Interviewer: The target is an SRPBCC family protein from Actinomycetota, with this sequence: MAESVKDSIDISATAEEIFDVATDFEKYPEWNPQIKKVKILETDEDGYATEVWFEVDAKVRKVKYTLEYDYSKWPKGYSWKLVEGDVKKLSGSYKFDEFEDVTDVTYQLSIDPGFSVPGFLKRQGEKQIVKGALEDLKKRVEKG

The starting minibinder is: SVEYDPNLDGEDAANDEPVTEENRRELAEYLENISPSRYQDFTEFLIVLASFIMQRKRIYRKAMDLLQLVLRTIAILRRRIAAQ

The two are predicted to dock like this:
Amino acid sequence: MAESVKDSIDISATAEEIFDVATDFEKYPEWNPQIKKVKILETDEDGYATEVWFEVDAKVRKVKYTLEYDYSKWPKGYSWKLVEGDVKKLSGSYKFDEFEDVTDVTYQLSIDPGFSVPGFLKRQGEKQIVKGALEDLKKRVEKG
Amino acid sequence: SVEYDPNLDGEDAANDEPVTEENRRELAEYLENISPSRYQDFTEFLIVLASFIMQRKRIYRKAMDLLQLVLRTIAILRRRIAAQ
């Protein structure tokens, strides 16, 4: 299977606070300017969004995908996988390791095009995505 | 992974891991050796990767430059195939 990329950041918040920010998908365009539209397609009995459609403006064209979310490890993290979209396979996860008022947030991502690509390109691309996602989440959570 | 040092001190995408000359040769060799039916799939993969890094303008610009190189290389390869 495709290799994944993983990175971590410390965020000055509880795991539950981070979880709530990260799963407030309808507010994503407020802090992810590339995300233009978000639609909640399904929710679980507790009101958490389990299937979410995204439209992302990549400038050269729009990229669209639907992710399915698994919250079975709440509040210590959650995971997602691609249901449908402009990529063959995509999966990822957050892990939240809280100690006092600081949480170590680990983000893991794998994007599988379904065919062989140069490894340096995949690793470098995924590394930049993961780094950016963690930095943006930290800014959103800590600044409000 | 704990192997990577996440530079999270607020540097924007200044981690300037350039596409090296060796990487450019690897990319050219890759494109010469895959089936032409994969050219569009590979282009789409690059666009998807770029869609997730767009807010990092310096890295995004490098990704778009690489996409242009790929498109030019594909055009050359297609002309070579058509001339056979």

Designer: All structures and outcomes here come from computation, and none is a measurement.

Interviewer: The first variant carries the binder mutations L46->K, L49->F and Q55->M. What happens?

Designer: Predicted binding is far weaker, and the model finds no reliable placement. Originally, L46 rests against target L121, L49 grazes a mostly nonpolar patch, and Q55 hydrogen-bonds to target D136. A charge beside leucine or the loss of that bond could hurt, but their effects can't be separated.

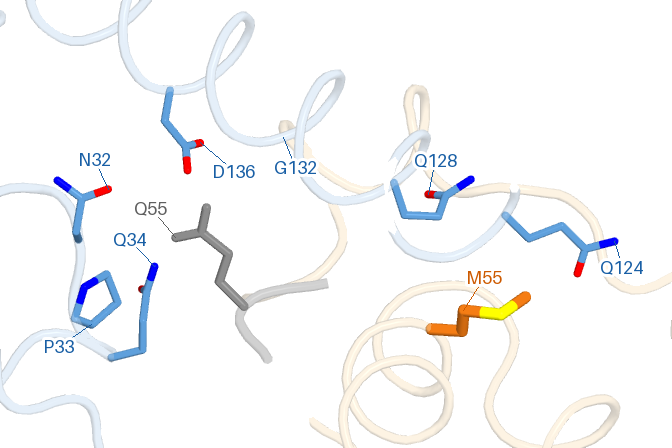
Q55->M is overlaid on the earlier pose near target Q34 and D136, with the old side chain gray, the new one orange and target residues blue. Throughout, dashed lines are the polar contacts of just the one model drawn; some don't hold up in repeat predictions, and the text doesn't count them.

Interviewer: What about L49->K with I53->L?

Designer: The prediction is essentially unchanged, so the starting design stays. K49 lies along target I111 and hydrogen-bonds to the backbone of target L121, K122 and Q124, which may offset the cost of burying its charge. L53 keeps isoleucine's contacts with target Q128 and I129 and adds G125.

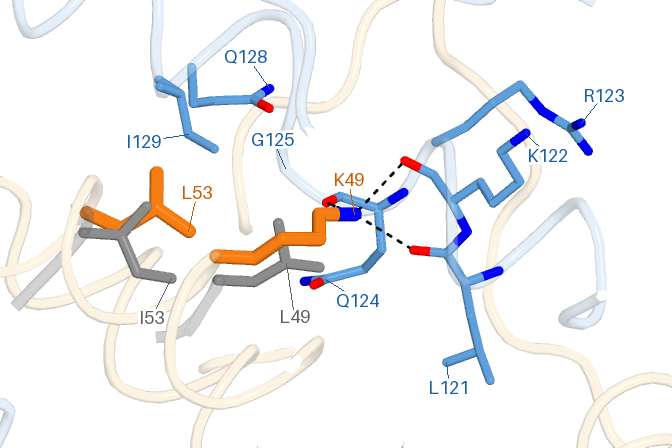
L49->K and I53->L are shown with target L121, K122, Q124, G125, Q128 and I129.

Interviewer: And L27->N with Y30->A?

Designer: The calculation strongly disfavors them and yields no dependable pose. L27 only brushes target P118, but Y30, in the binder's second helix, covers the target loop from S116 to P118 and hydrogen-bonds to the S116 backbone. Alanine can do neither, making it the likelier cause.

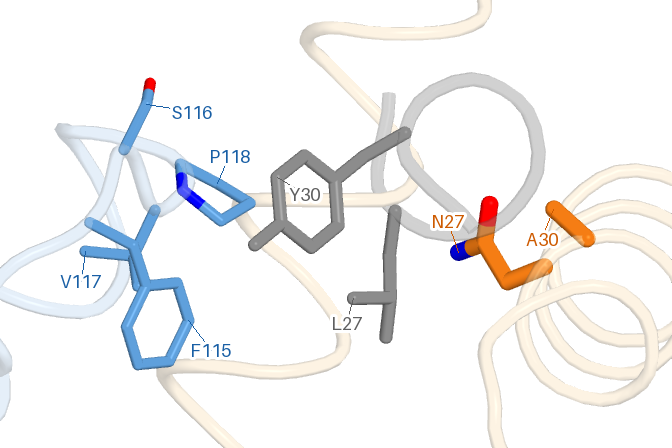
Y30->A and L27->N are overlaid on the earlier pose beside target F115 to P118.

Interviewer: How do N23->L and Y30->V fare?

Designer: They come out far behind in the prediction, again without a trustworthy pose. N23 originally touches target F120. Valine at 30 is hydrophobic but lacks tyrosine's reach and hydroxyl. Both replacements suggest Y30 matters, though neither comes alone.

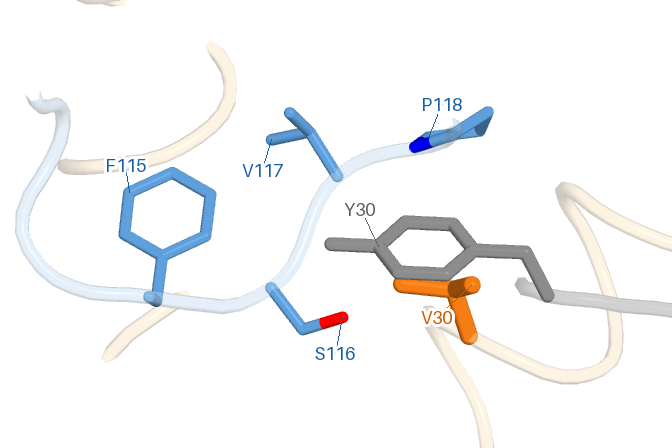
Y30->V is shown beside target F115, S116, V117 and P118.

Interviewer: What does V48->A with L69->M do?

Designer: Predicted binding is stronger, and this becomes the best design so far. V48, in the third helix, touches target V87, whereas A48 just grazes target A58. In the fourth helix, M69 reaches target F120, where leucine had no steady contact. The binder shifts, gaining a salt bridge from D16 to target K131 and a hydrogen bond from E26 to the backbone of target G119. The smaller alanine may permit this reseating, but either mutation could be responsible.

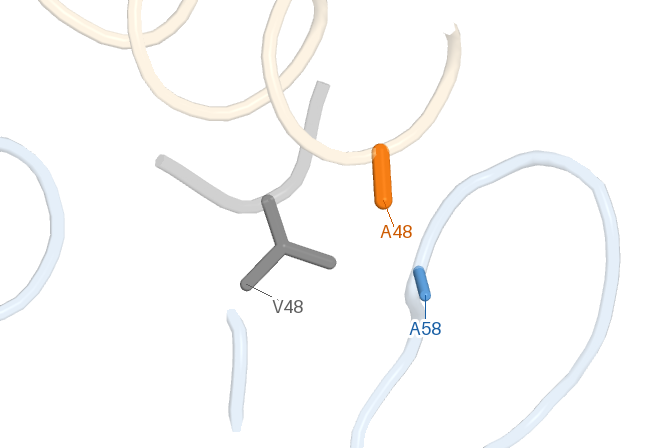
V48->A is shown near target A58, with the old binder overlaid on the new pose.

Interviewer: On that background, what about N15->E and R56->Y?

Designer: They are expected to reduce affinity, so neither is kept. Both original loop residues only skim target K131. E15 makes no lasting contact, while Y56 settles against target I129, G132 and A133. The binder moves, and D16 and E17 lose their salt bridges to target K131 and K127. The new packing apparently fails to repay that loss.

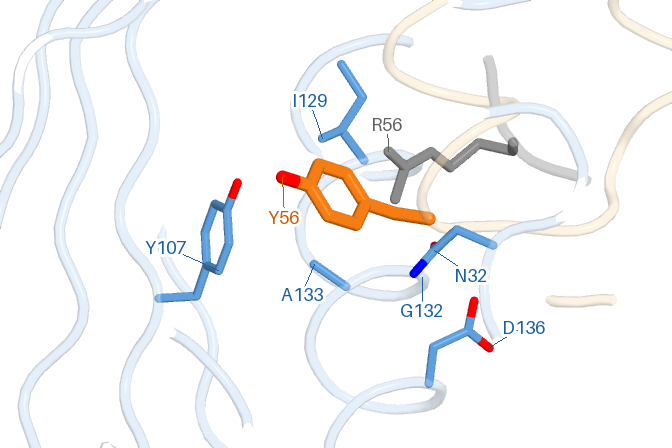
R56->Y is shown near target I129, G132, A133 and D136, with the old binder overlaid on the new pose.

Interviewer: What happens with F52->Y alone?

Designer: The calculation favors it, making it the best design so far. The ring, in the third helix, keeps its contacts with target Q34 and I129 and adds Q128. The gain comes even though binder D12 now approaches the like-charged target E135. Tyrosine plausibly suits this partly polar site because it keeps the aromatic surface while offering a hydroxyl.

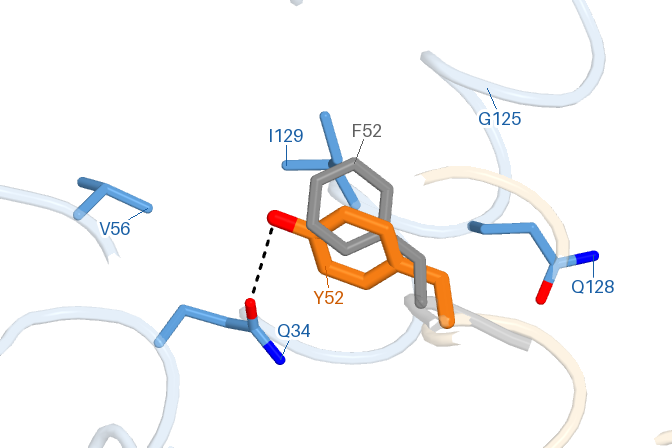
F52->Y is shown among target Q34, Q128 and I129.

Interviewer: And F45->Y, K57->P and Y60->R together?

Designer: This variant comes out ahead in the prediction and is now the best design so far. F45 lies against target V117, L121 and K122, while Y45 instead meets target P113, F115 and V117, a nonpolar loop surface suited to a ring. Binder E17 gains a hydrogen bond to target Q124, and binder L46 regains target L121. Positions 57 and 60 have no steady contact before or after, but they could shape the start of the fourth helix, so Y45 can't take sole credit.

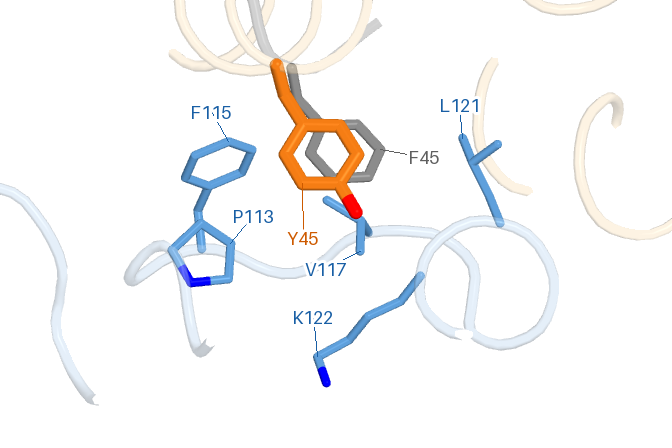
F45->Y is shown with target P113, F115, V117, L121 and K122.

Interviewer: How about S37->E with M69->L?

Designer: By the model, it is less likely to bind, and it is set aside. Neither serine nor glutamate at 37 holds a target contact, and leucine touches target F120 as methionine does. Binder E17 loses its bond to target Q124, but the mutated residues' contacts don't explain the decline.

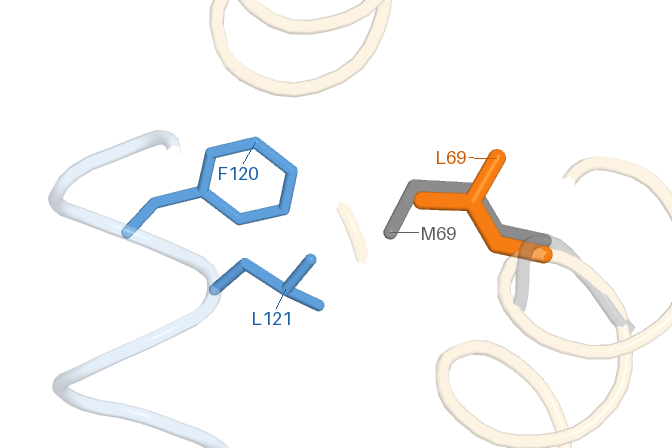
M69->L is shown beside target F120 and L121.

Interviewer: What if M69->L comes with Q68->L?

Designer: Predicted binding is about level, and the best design so far stands. Position 68 stays clear of the target with either side chain, and L69 again meets target F120. Methionine therefore seems dispensable in this pose, and the previous decline may owe more to S37->E.

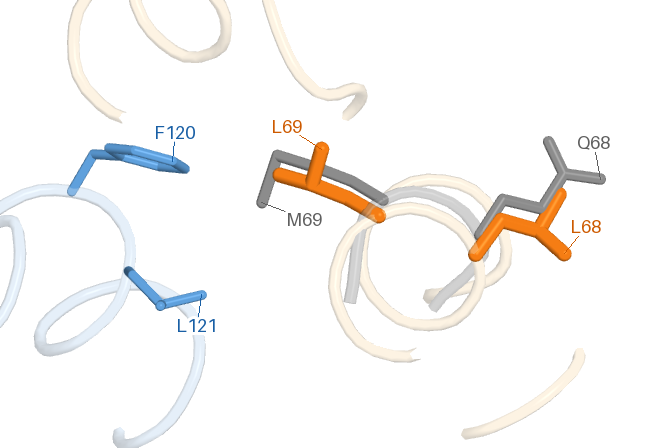
M69->L and Q68->L are shown with target F120 and L121.

Interviewer: What comes of E26->V and R56->V?

Designer: Predicted binding is much weaker. E26 touches target P118 and F120 and bonds to the G119 backbone, while V26 keeps only F120. In the best design so far, R56 lies along target P33 and G132, hydrogen-bonds to Q34 and forms a salt bridge with D136. V56 keeps only G132, and the pose shifts. Short nonpolar side chains probably can't replace these long polar ones.

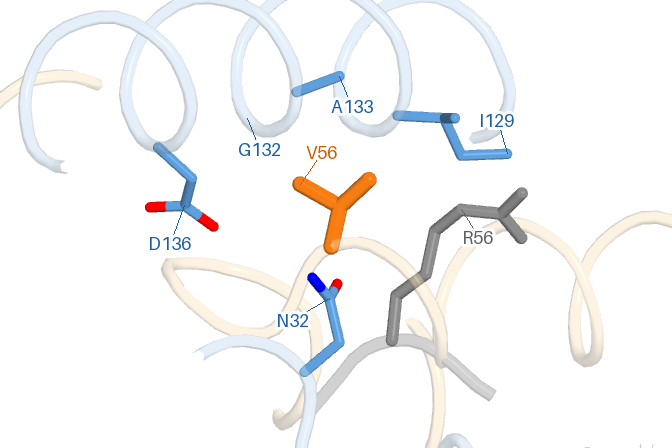
R56->V is shown near target G132 and D136, with the old binder overlaid on the new pose.

Interviewer: And F42->G with L46->I?

Designer: A large drop in affinity is expected. F42, in the third helix, nestles among target F115, V117, P118 and L121, whereas glycine hardly reaches F115. I46 preserves leucine's contact with target L121. That points toward the missing ring, and glycine may also destabilize the helix.

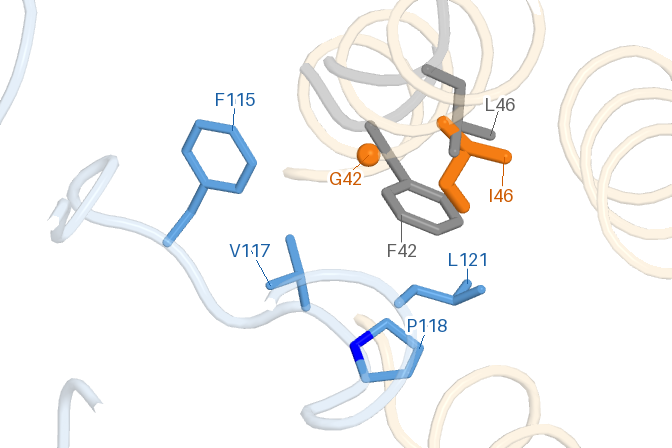
F42->G and L46->I are shown with target F115, V117, P118 and L121.

Interviewer: How do D16->P and I59->F compare?

Designer: They fall well behind in the prediction. Proline removes the salt bridge from the binder's loop to target K131. I59 touches target Q128 and K131, but F59 keeps only Q128, and the binder shifts. Lost charge pairing, a stiffer loop or the bulkier ring could each contribute.

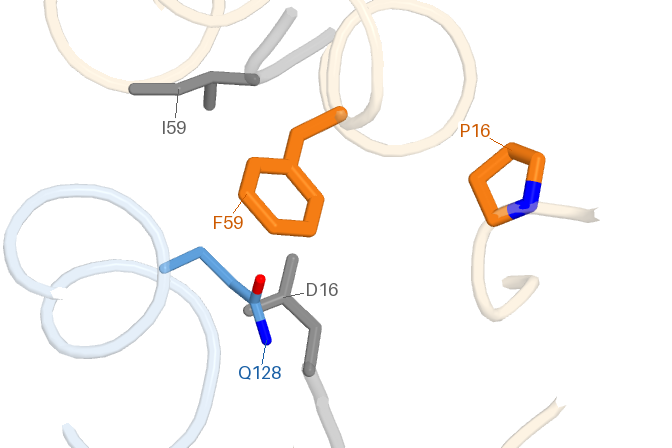
I59->F and D16->P are shown with target Q128, with the old binder overlaid on the new pose.

Interviewer: What about R38->E, F42->Y and L66->A?

Designer: The combination is heavily disfavored by the calculation. R38 lies against target F115, a contact glutamate loses. Y42 keeps only target V117, perhaps because a hydroxyl fits this nonpolar cluster poorly. L66 rests on target Q124 and Q128, while alanine scarcely reaches Q124. Every site loses packing, so the blame can't be assigned.

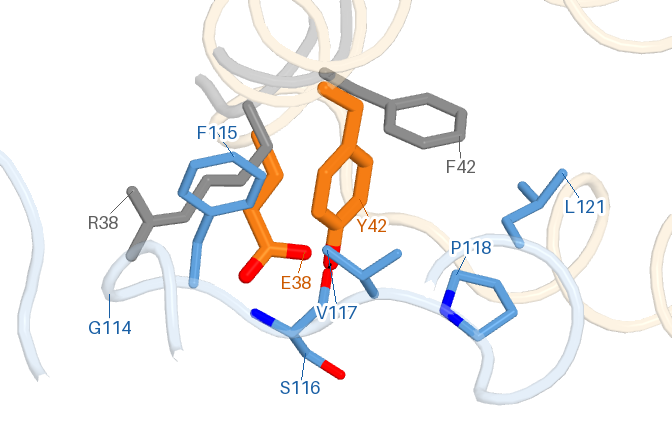
F42->Y and R38->E are shown beside target F115, V117, P118 and L121.

Interviewer: What happens with A14->V, L49->K and Q55->I?

Designer: The model makes this variant far less likely to bind. V14 grazes target Q128, where alanine has no steady contact. K49 trades leucine's contact with target G125 for a salt bridge to target E3 and a bond to the L121 backbone. I55 touches target I129 but gives up glutamine's hydrogen bond to Q34. The pose shifts, and binder L27 leaves target F120. Since K49 was tolerated earlier, the cause may be Q55->I, A14->V or the changed background.

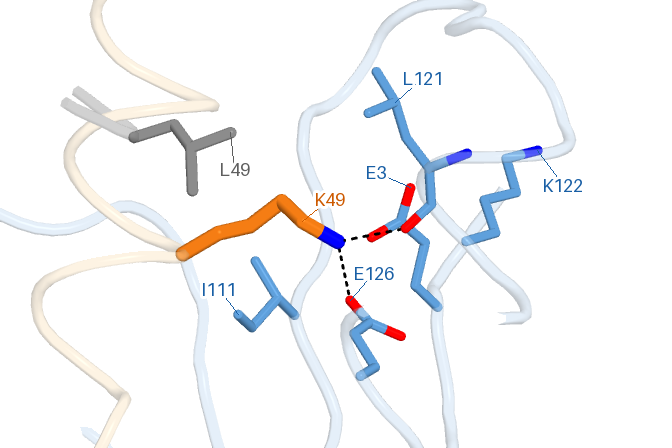
L49->K is shown near target E3 and L121, with the old binder overlaid on the new pose.

Interviewer: And N15->H, F42->H and L49->I?

Designer: Predicted binding is far weaker here too. H15 keeps the backbone hydrogen bond with target K127, and I49 still touches target G125. H42, however, retains only target F115, and binder E26 and Y30 lose their bonds to the target backbone. The smaller, more polar ring is the likeliest reason, consistent with the other replacements of F42.

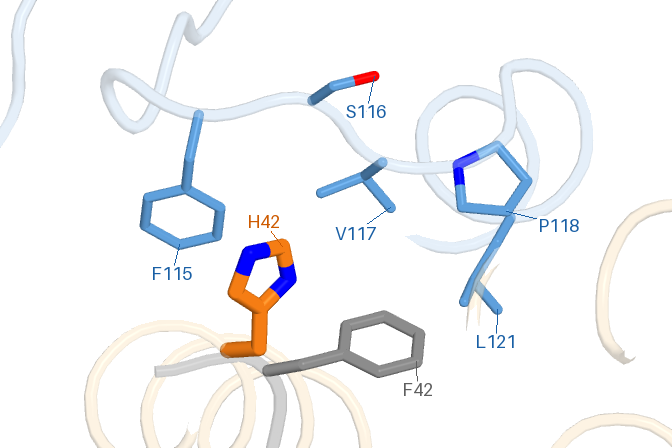
F42->H is shown with target F115, V117, P118 and L121.

Interviewer: Which design is best overall?

Designer: The one carrying F45->Y, V48->A, F52->Y, K57->P, Y60->R and L69->M. Its predicted binding is far stronger than the starting design's, and its interface is modelled with confidence.

Its sequence is: SVEYDPNLDGEDAANDEPVTEENRRELAEYLENISPSRYQDFTEYLIALASYIMQRPRIRRKAMDLLQMVLRTIAILRRRIAAQ

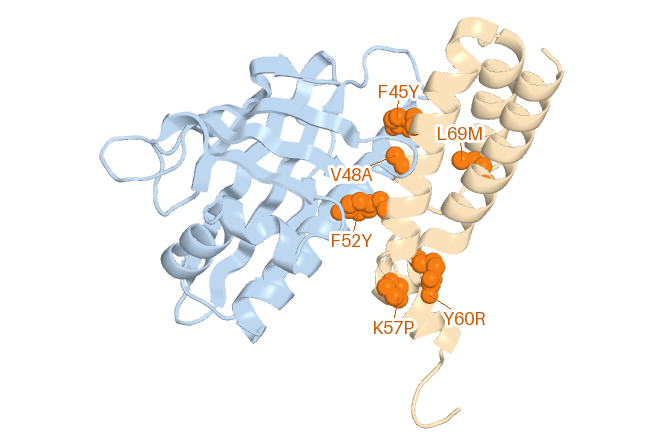
The final complex shows the target in pale blue, the binder in pale orange and the side chains that differ from the start as orange spheres.

Interviewer: What does this target want from a binder?

Designer: The predictions favor covering the target's hydrophobic stretch from P113 to L121 with aromatic side chains: Y30, which also bonds to the backbone, F42 and Y45. Binder L46 meets target L121, and either methionine or leucine at 69 can meet target F120. Alanine at 48 accompanies the favored pose.

They also favor tyrosine at 52, the only gain traced to a single mutation. In the final model it lies against target Q34, Q128, I129 and G132 and hydrogen-bonds to the backbone of I129 and A133. Around these rings, the favored design pairs binder D16 with target K131, R56 with target D136, and Q55 with target Q34, while binder E26 bonds to the target's G119 backbone.

The predictions argue against shrinking Y30, making position 42 smaller or more polar, and replacing those polar partners with nonpolar side chains, although each warning rests on variants with several mutations.